How does a small protein take hold of a surface that is mostly charged? The target is a limonene-1,2-epoxide hydrolase domain-containing protein from Gammaproteobacteria, and the site lies mainly along its first helix. A small nonpolar patch sits among acidic and basic side chains, so a binder must find something to bury without stripping water from charges it cannot pair.

Target sequence: MKVVMEAKVREFLRLFHEVDIDFERVASFLSADARYQAHVPGVEALVGRETIRAELQRQLQLYGQCDFRIINLAFNDHQLFAERRDYVTQNGVRVEVRVNAIFEFNDAAEIINWREYWDMGSVQQQLGISSREMSGYMEQA

Starting minibinder, 63 residues: FKKLYEEFFAIFKKMLKSGMPFDRASVEILLEIQAYFKKNGYTEEQFDNFGQGFGDYVRANLQ

Here is the predicted structure of the unmutated complex.
């Protein structure tokens, strides 16, 4: 499982680097009832492949090209832990986000749970926005 | 099983030569290896061990 989990996460993250992101291919990595939590603990998890696909498409259409850099990987049986240094551009500001992400897989090597831990206060400070404005960016449809 | 490394590496190189990104080709070749191992009665542990060795083989032989 380990070699397939690593290969899938590397390709999954690479897809977000494309100029025109193929969100159907991104979604194909997820199980039908997958969970995605964009920020732990402050954002509620989305459930369902199509719900996640639509949300990712909505959020990422407003950004420049993403640059997600894997620093370290660690594994349990069906879990992959990825330490990353991410760069995204929002409102003309290049923001650095230090992320720890957990990807959990089923026996068919589909992602069933994807959650990301990062410092929202750091992102808020880089953007120069209020706590209320930051909370507004994190609200989902 | 050294012959299997050579056979799958040839397929992998063909994927790369066609313009497929490395990370995408890595997913595709591992799925092909996994299907071969399942069809021939190998265990998941045998597949994982082979897959790790294949990664090492690719790193040693890719130019």

At the outset, the binder's second helix lays Asp23, Arg24, Val27 and Leu30 along the site. Its third helix contributes Phe47, Asp48 and Gln52, and a loop adds Pro21. All structures and outcomes here come from computation, and none from experiment. Each trial mutates the parent sequence, meaning the best binder so far.

## Trial 1: Position 48

Does glutamate in place of Asp48 make the binder hold the target better?

Prediction: Yes, modelled binding goes up. Asp48 hydrogen-bonds to the backbone of target Met1, whereas Glu48 reaches the backbones of Met1, Lys2 and Val3 and also rests against Met1. The extra methylene probably brings the carboxylate to the exposed amides where the target's helix begins. Glu48 joins the parent sequence.

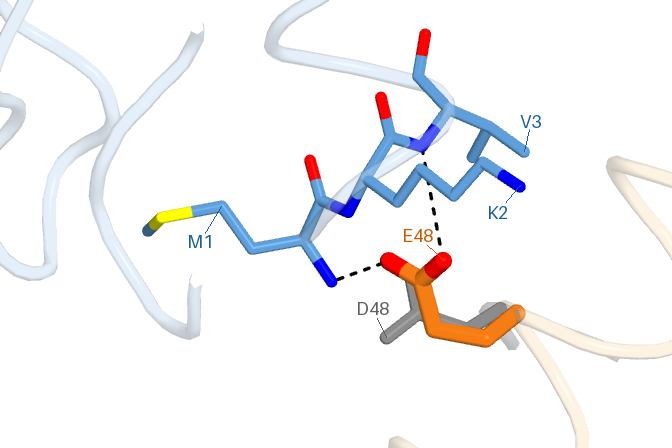
Glutamate in place of Asp48 beside target Met1, Lys2 and Val3, with the old side chain gray, the new one orange and target residues blue. Dashes in these pictures mark polar contacts in a single prediction; the text goes by what most predictions agree on, which may be fewer bonds.

## Trial 2: Positions 23 and 28

Do serine in place of Asp23 and tyrosine in place of Glu28 disrupt association?

Prediction: Yes, predicted association is severely disrupted. In the parent sequence, Asp23 lies against target Arg10 and Glu11, while Glu28, on the same helix, forms a salt bridge with target Arg25. The variant cannot be placed reliably. Removing two acids near arginines may be the cause, but their effects cannot be separated.

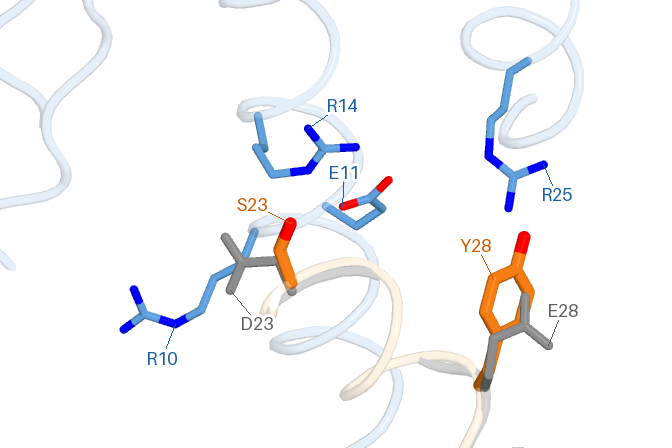
Serine in place of Asp23 and tyrosine in place of Glu28, overlaid on the earlier pose near target Arg10, Glu11, Arg14 and Arg25.

## Trial 3: Positions 34 and 51

Suppose we had tyrosine in place of Gln34 and alanine in place of Gly51. Would this be a poorer binder?

Prediction: Yes, a far poorer one is expected. Gln34, on the second helix, has no lasting target contact, and Gly51, on the third, only grazes target Val3. No trustworthy pose emerges for the variant. Added bulk may crowd the interface, though these sparse contacts cannot establish that.

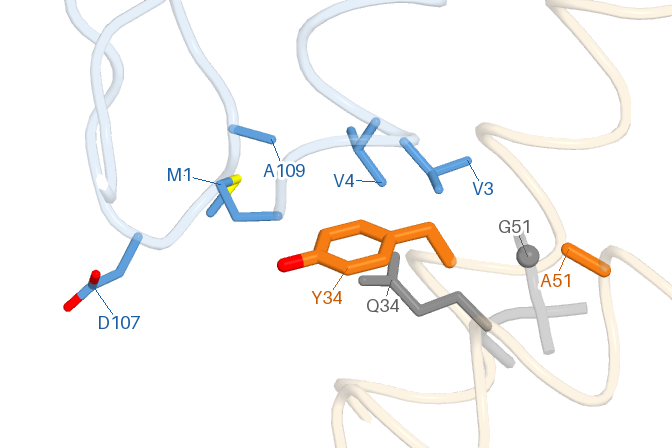
Tyrosine in place of Gln34 and alanine in place of Gly51, with target Met1, Val3, Val4, Asp107 and Ala109.

## Trial 4: Positions 21, 27 and 52

With tryptophan in place of Pro21, glutamate in place of Val27 and tryptophan in place of Gln52, is affinity gained or lost?

Prediction: Much of the computed affinity is lost, and the binding geometry becomes uncertain. Before mutation, Pro21 meets target Arg14, Gln52 meets target Val3, and Val27 nestles among target Ala7, Lys8 and Glu11. Burying an acid beside Glu11 is a plausible culprit, although it is not tested alone.

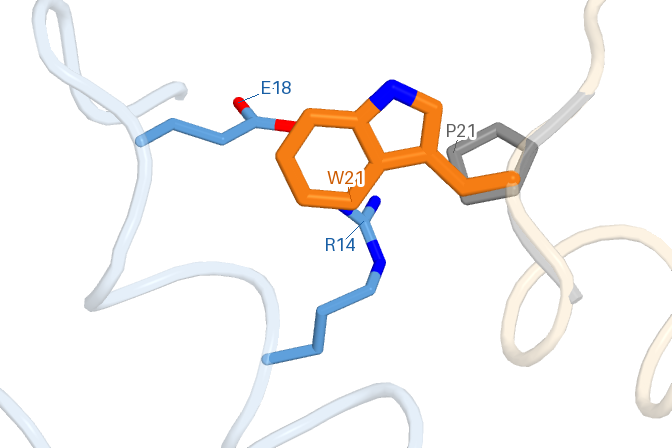
Tryptophan in place of Pro21, overlaid on the earlier pose near target Arg14 and Glu18.

## Trial 5: Position 30

Can glycine in place of Leu30 be regarded as beneficial for engaging the target?

Prediction: No, it is predicted to be highly detrimental. Leu30 presses against target Val3, and without it no dependable pose is found. Glycine removes a nonpolar side chain and also tends to loosen helices, so both packing and folding may suffer.

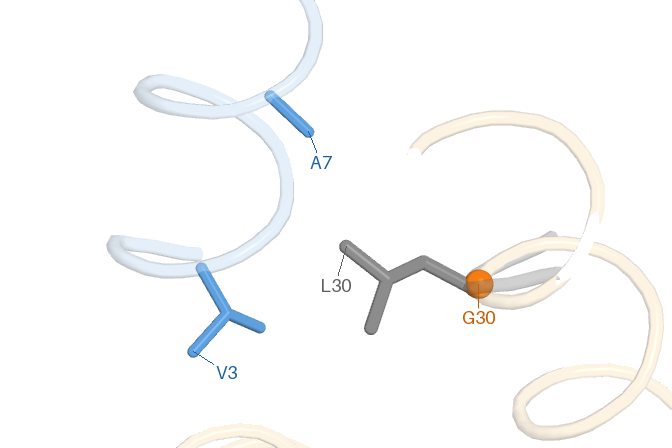
Glycine in place of Leu30, overlaid on the earlier pose near target Val3 and Ala7.

## Trial 6: Positions 24 and 28

Do aspartate in place of Arg24 and valine in place of Glu28 improve binding?

Prediction: No, modelled binding is far worse. Arg24 makes a backbone hydrogen bond with target Glu11 and leans on Glu11 and Arg25. An acid here might relieve repulsion from target Arg25, but the variant also gives up Glu28's salt bridge to that residue, and it finds no convincing pose. Either mutation could be responsible.

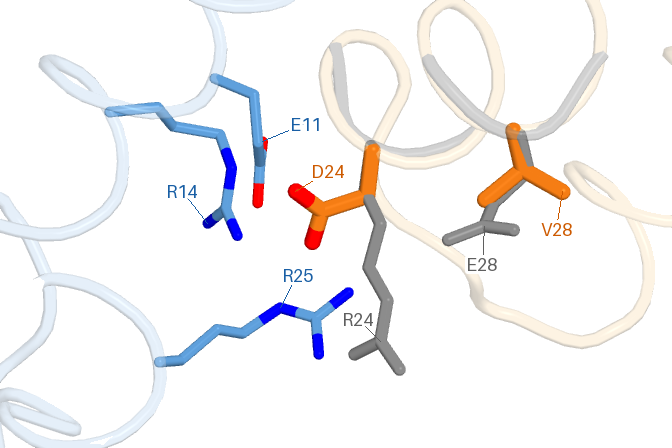
Aspartate in place of Arg24 and valine in place of Glu28, overlaid on the earlier pose near target Glu11, Arg14 and Arg25.

## Trial 7: Positions 21, 30 and 47

Is association disrupted by isoleucine in place of Pro21, alanine in place of Leu30 and leucine in place of Phe47?

Prediction: Yes, computed association suffers greatly, and the new contacts cannot be determined. Pro21 normally touches target Arg14, Leu30 covers target Val3, and Phe47 covers both Val3 and Val4. Shrinking two side chains over that nonpolar patch probably matters, consistent with trial 5.

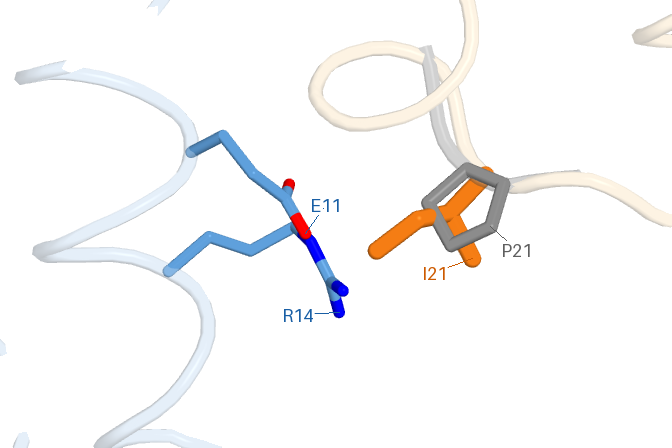
Isoleucine in place of Pro21, overlaid on the earlier pose near target Glu11 and Arg14.

## Trial 8: Positions 23 and 52

Does a variant with glutamate in place of Asp23 and tryptophan in place of Gln52 gain or lose affinity?

Prediction: It gains predicted affinity. Glu23 keeps the contacts with target Arg10 and Glu11 and adds Arg14, despite approaching the like charge of Glu11. Where glutamine meets only target Val3, Trp52 spreads across Lys2, Val3 and Glu6. Binder Glu44 also gains a hydrogen bond to the backbone of target Met1. Greater reach may help at either position, and both mutations enter the parent sequence.

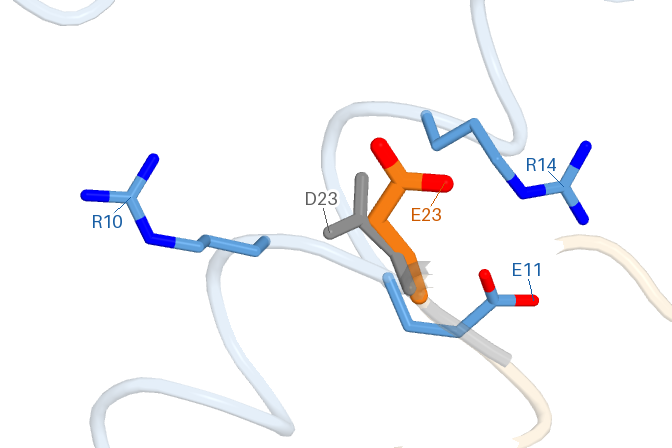
Glutamate in place of Asp23, with target Arg10, Glu11 and Arg14.

## Trial 9: Positions 5, 52 and 55

Suppose we put phenylalanine in place of Tyr5, arginine in place of Trp52 and tyrosine in place of Gly55. Would the binder be poorer?

Prediction: No, it is expected to be better. Arg52 retains contact with target Val3 and forms a salt bridge with Glu6. Tyr55, a turn further along the third helix, lies across target Val3, Glu6 and Ala7, where glycine offers no steady contact. Position 5, on the first helix, stays out of the interface. Together the changes seem to outweigh a new approach of binder Arg59 to the like-charged target Arg10. All three are carried forward.

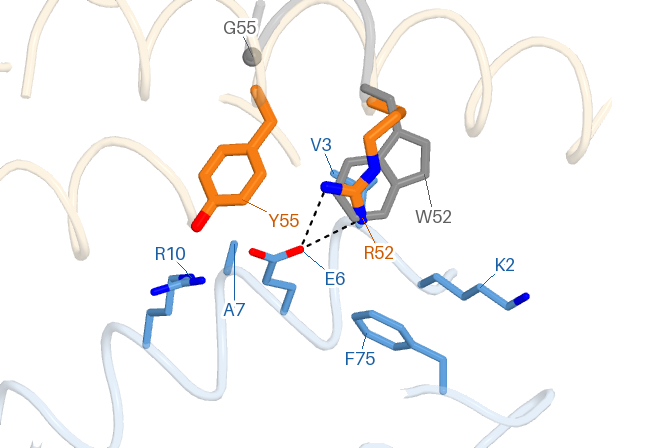
Arginine in place of Trp52 and tyrosine in place of Gly55, with target Lys2, Val3, Glu6, Ala7, Arg10 and Phe75.

## Trial 10: Position 55

Is tryptophan in place of Tyr55 beneficial for engagement?

Prediction: No, it is detrimental in the model. Trp55 holds none of tyrosine's contacts with target Val3, Glu6 and Ala7. Binder Arg52 also loses its Val3 contact and Glu6 salt bridge, although binder Arg59 no longer crowds target Arg10. The larger ring may not fit the same space.

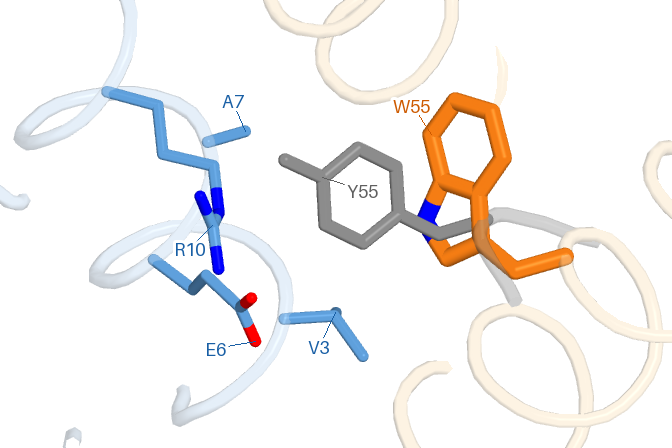
Tryptophan in place of Tyr55, with target Val3, Glu6, Ala7 and Arg10.

## Trial 11: Position 55

Does alanine in place of Tyr55 give better binding?

Prediction: No, predicted binding falls sharply. Ala55 makes no lasting target contact, and binder Glu48 stops packing against target Val3. A methyl group is presumably too short to cover the surface that the ring covers.

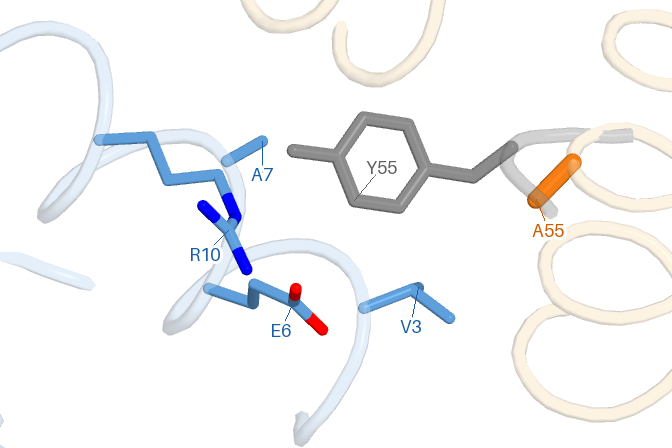
Alanine in place of Tyr55, with target Val3, Glu6, Ala7 and Arg10.

## Trial 12: Position 55

Does asparagine in place of Tyr55 disrupt association?

Prediction: Yes, modelled association weakens. Asn55 merely brushes target Val3, and binder Arg52 again loses its hold on target Val3 and Glu6. A short polar amide appears to be a poor substitute for a broad aromatic face.

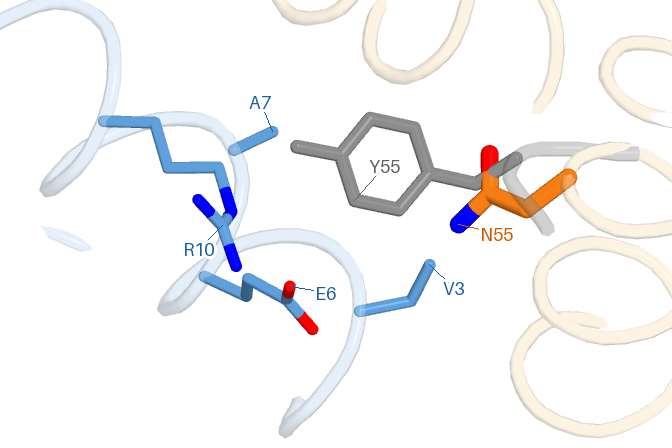
Asparagine in place of Tyr55, with target Val3, Glu6, Ala7 and Arg10.

## Trial 13: Position 42

Suppose leucine stood in place of Tyr42. Would we have a poorer binder?

Prediction: Yes, a poorer one is predicted. Neither residue at this loop position makes steady contact with the target, so the contacts do not explain the loss. An effect on the binder's own fold is possible.

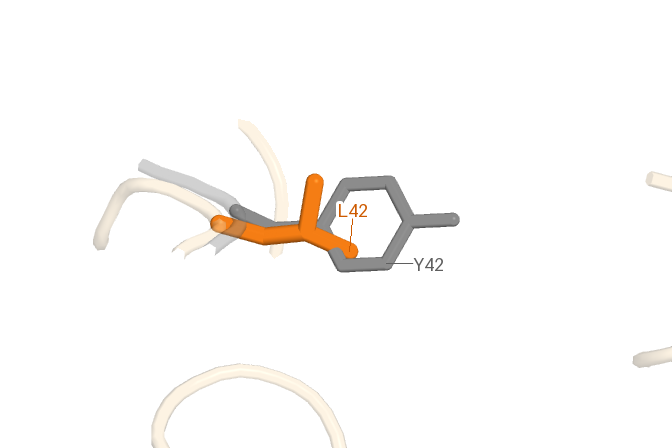
Leucine in place of Tyr42, with no target residue near enough to draw.

## Trial 14: Position 51

Does leucine in place of Gly51 raise or lower affinity?

Prediction: Computed affinity drops steeply. Glycine grazes target Val3, and leucine, for all its size, only grazes Val3 and Val4. Meanwhile binder Leu30 shifts from target Val3 to Val4, and binder Val27 loses target Lys8. A side chain here seems to push the helices out of register, which would also fit the Ala51 variant of trial 3.

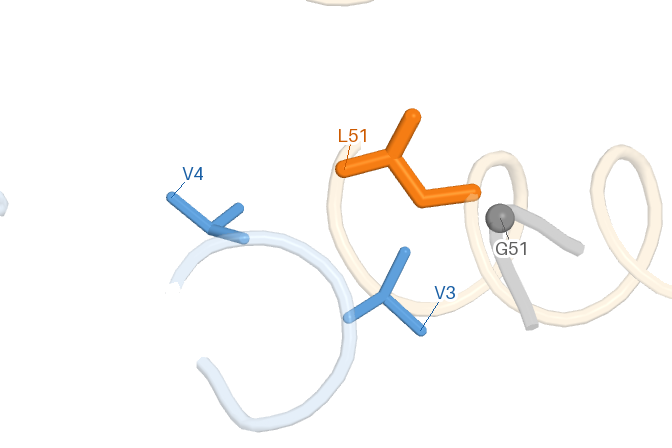
Leucine in place of Gly51, with target Val3 and Val4.

## Trial 15: Positions 24, 34 and 59

Can lysine in place of Arg24, leucine in place of Gln34 and aspartate in place of Arg59 be counted as beneficial?

Prediction: No, they do great harm to modelled engagement. In the current parent sequence, Arg24 forms salt bridges with target Glu11 and Glu18; lysine keeps the backbone hydrogen bond but neither bridge. Leu34 loses a faint contact with target Val4, and Asp59 removes the like-charge pairing with target Arg10 without making a contact of its own. Binder Arg52 and Tyr55 both let go of target Glu6. The lost bridges probably contribute, but no single mutation can be blamed.

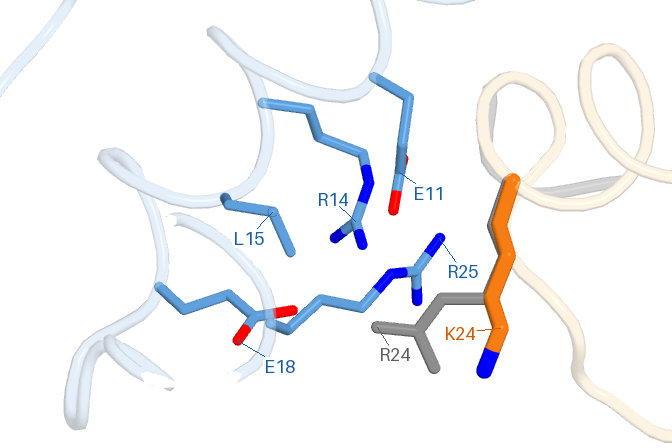
Lysine in place of Arg24, with target Glu11, Arg14, Leu15, Glu18 and Arg25.

## Trial 16: Positions 21, 27 and 48

Does binding improve with methionine in place of Pro21, alanine in place of Val27 and methionine in place of Glu48?

Prediction: No, expected binding is far weaker, with no reliable pose. Methionine's side chain cannot reproduce Glu48's hydrogen bonds to the target's first three residues, and alanine offers less than valine to target Ala7, Lys8 and Glu11. Either loss could matter, as could the change beside target Arg14.

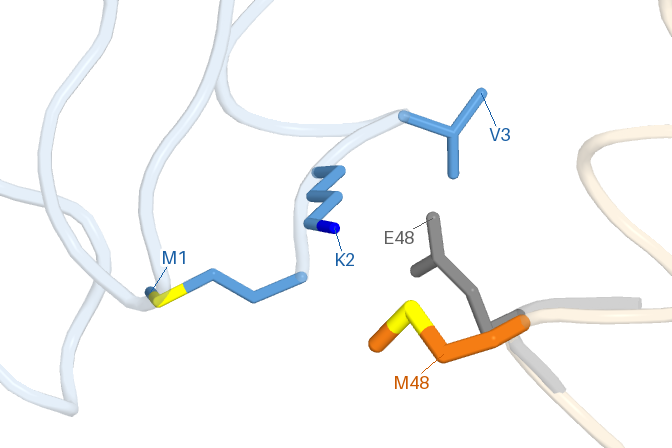
Methionine in place of Glu48, overlaid on the earlier pose near target Met1, Lys2 and Val3.

## Trial 17: Position 21

Does glutamate in place of Pro21 disrupt association?

Prediction: No, predicted association is about the same. Glu21 rests against target Arg14 as proline does, without forming a salt bridge, while binder Arg24 loses its packing against target Glu11. Placing opposite charges near each other evidently need not bring a gain. The parent sequence keeps proline.

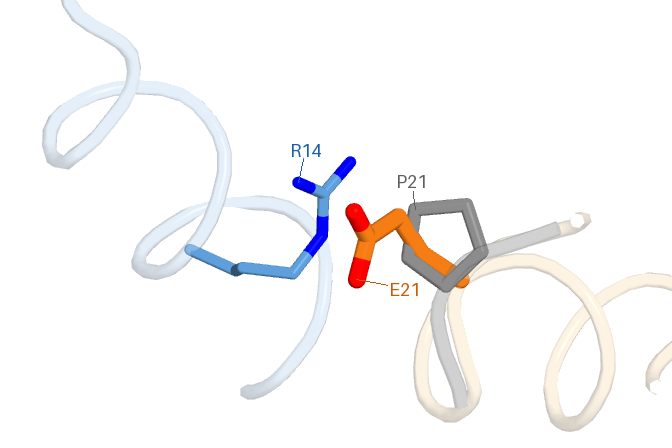
Glutamate in place of Pro21, with target Arg14.

## Trial 18: Position 55

Suppose lysine were in place of Tyr55. Would the binder become poorer?

Prediction: Yes, it is computed to be poorer. Lys55 touches target Val3 and forms a salt bridge with Glu6, but misses Ala7. Binder Arg52 loses its own contacts with Val3 and Glu6, and binder Glu48 stops packing against target Lys2. Lysine seems to take over an existing bridge while giving up the ring's coverage.

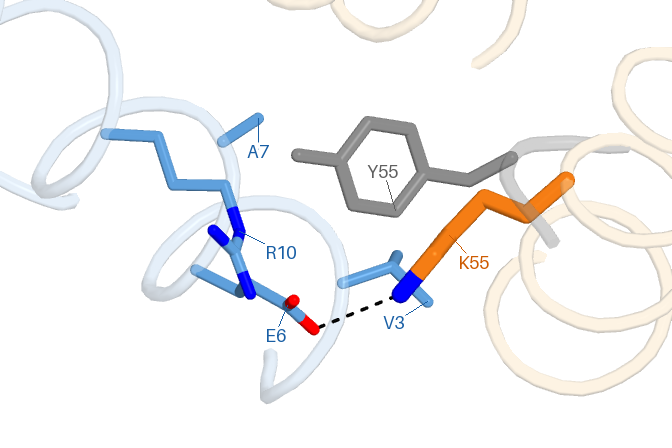
Lysine in place of Tyr55, with target Val3, Glu6, Ala7 and Arg10.

## What this target asks of a binder

The best design comes from trial 9 and is predicted to bind far better than the start. It carries Phe5, Glu23, Glu48, Arg52 and Tyr55.

Final sequence: FKKLFEEFFAIFKKMLKSGMPFERASVEILLEIQAYFKKNGYTEEQFENFGRGFYDYVRANLQ

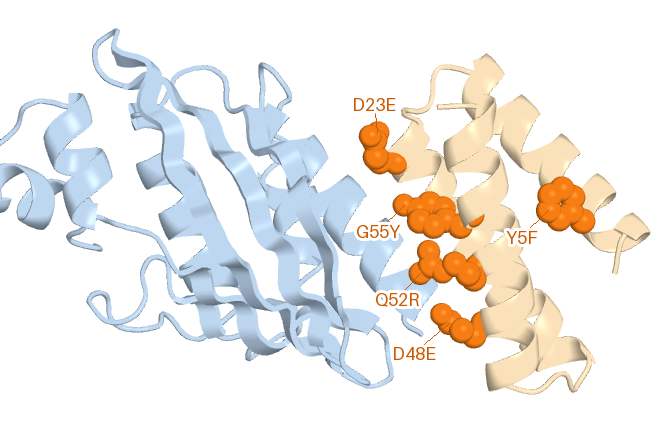
The final complex, with the target pale blue, the binder pale orange and side chains that differ from the start shown as orange spheres.

The predictions favor nonpolar cover for target Val3, Val4 and Ala7, supplied by binder Val27, Leu30, Phe47 and Tyr55. Single mutations support Leu30 and Tyr55, with tyrosine preferred to tryptophan, alanine, asparagine and lysine. Val27 and Phe47 are tested only in combinations. Beside this cluster, binder position 51 seems best left as glycine.

Around the patch, the predictions favor long polar side chains that reach their partners. Binder Glu48, bonding to the backbone at the start of the target's helix, has the clearest support. Grouped mutations suggest arginine at 52 for target Glu6, arginine at 24 for target Glu11 and Glu18, and acids at 23 and 28 near the target's arginines. Binder position 21 accepts proline or glutamate.

They argue against shrinking the nonpolar side chains, adding bulk at 51, giving up paired charges, or assuming that a residue outside the interface, such as binder Tyr42, can be changed freely.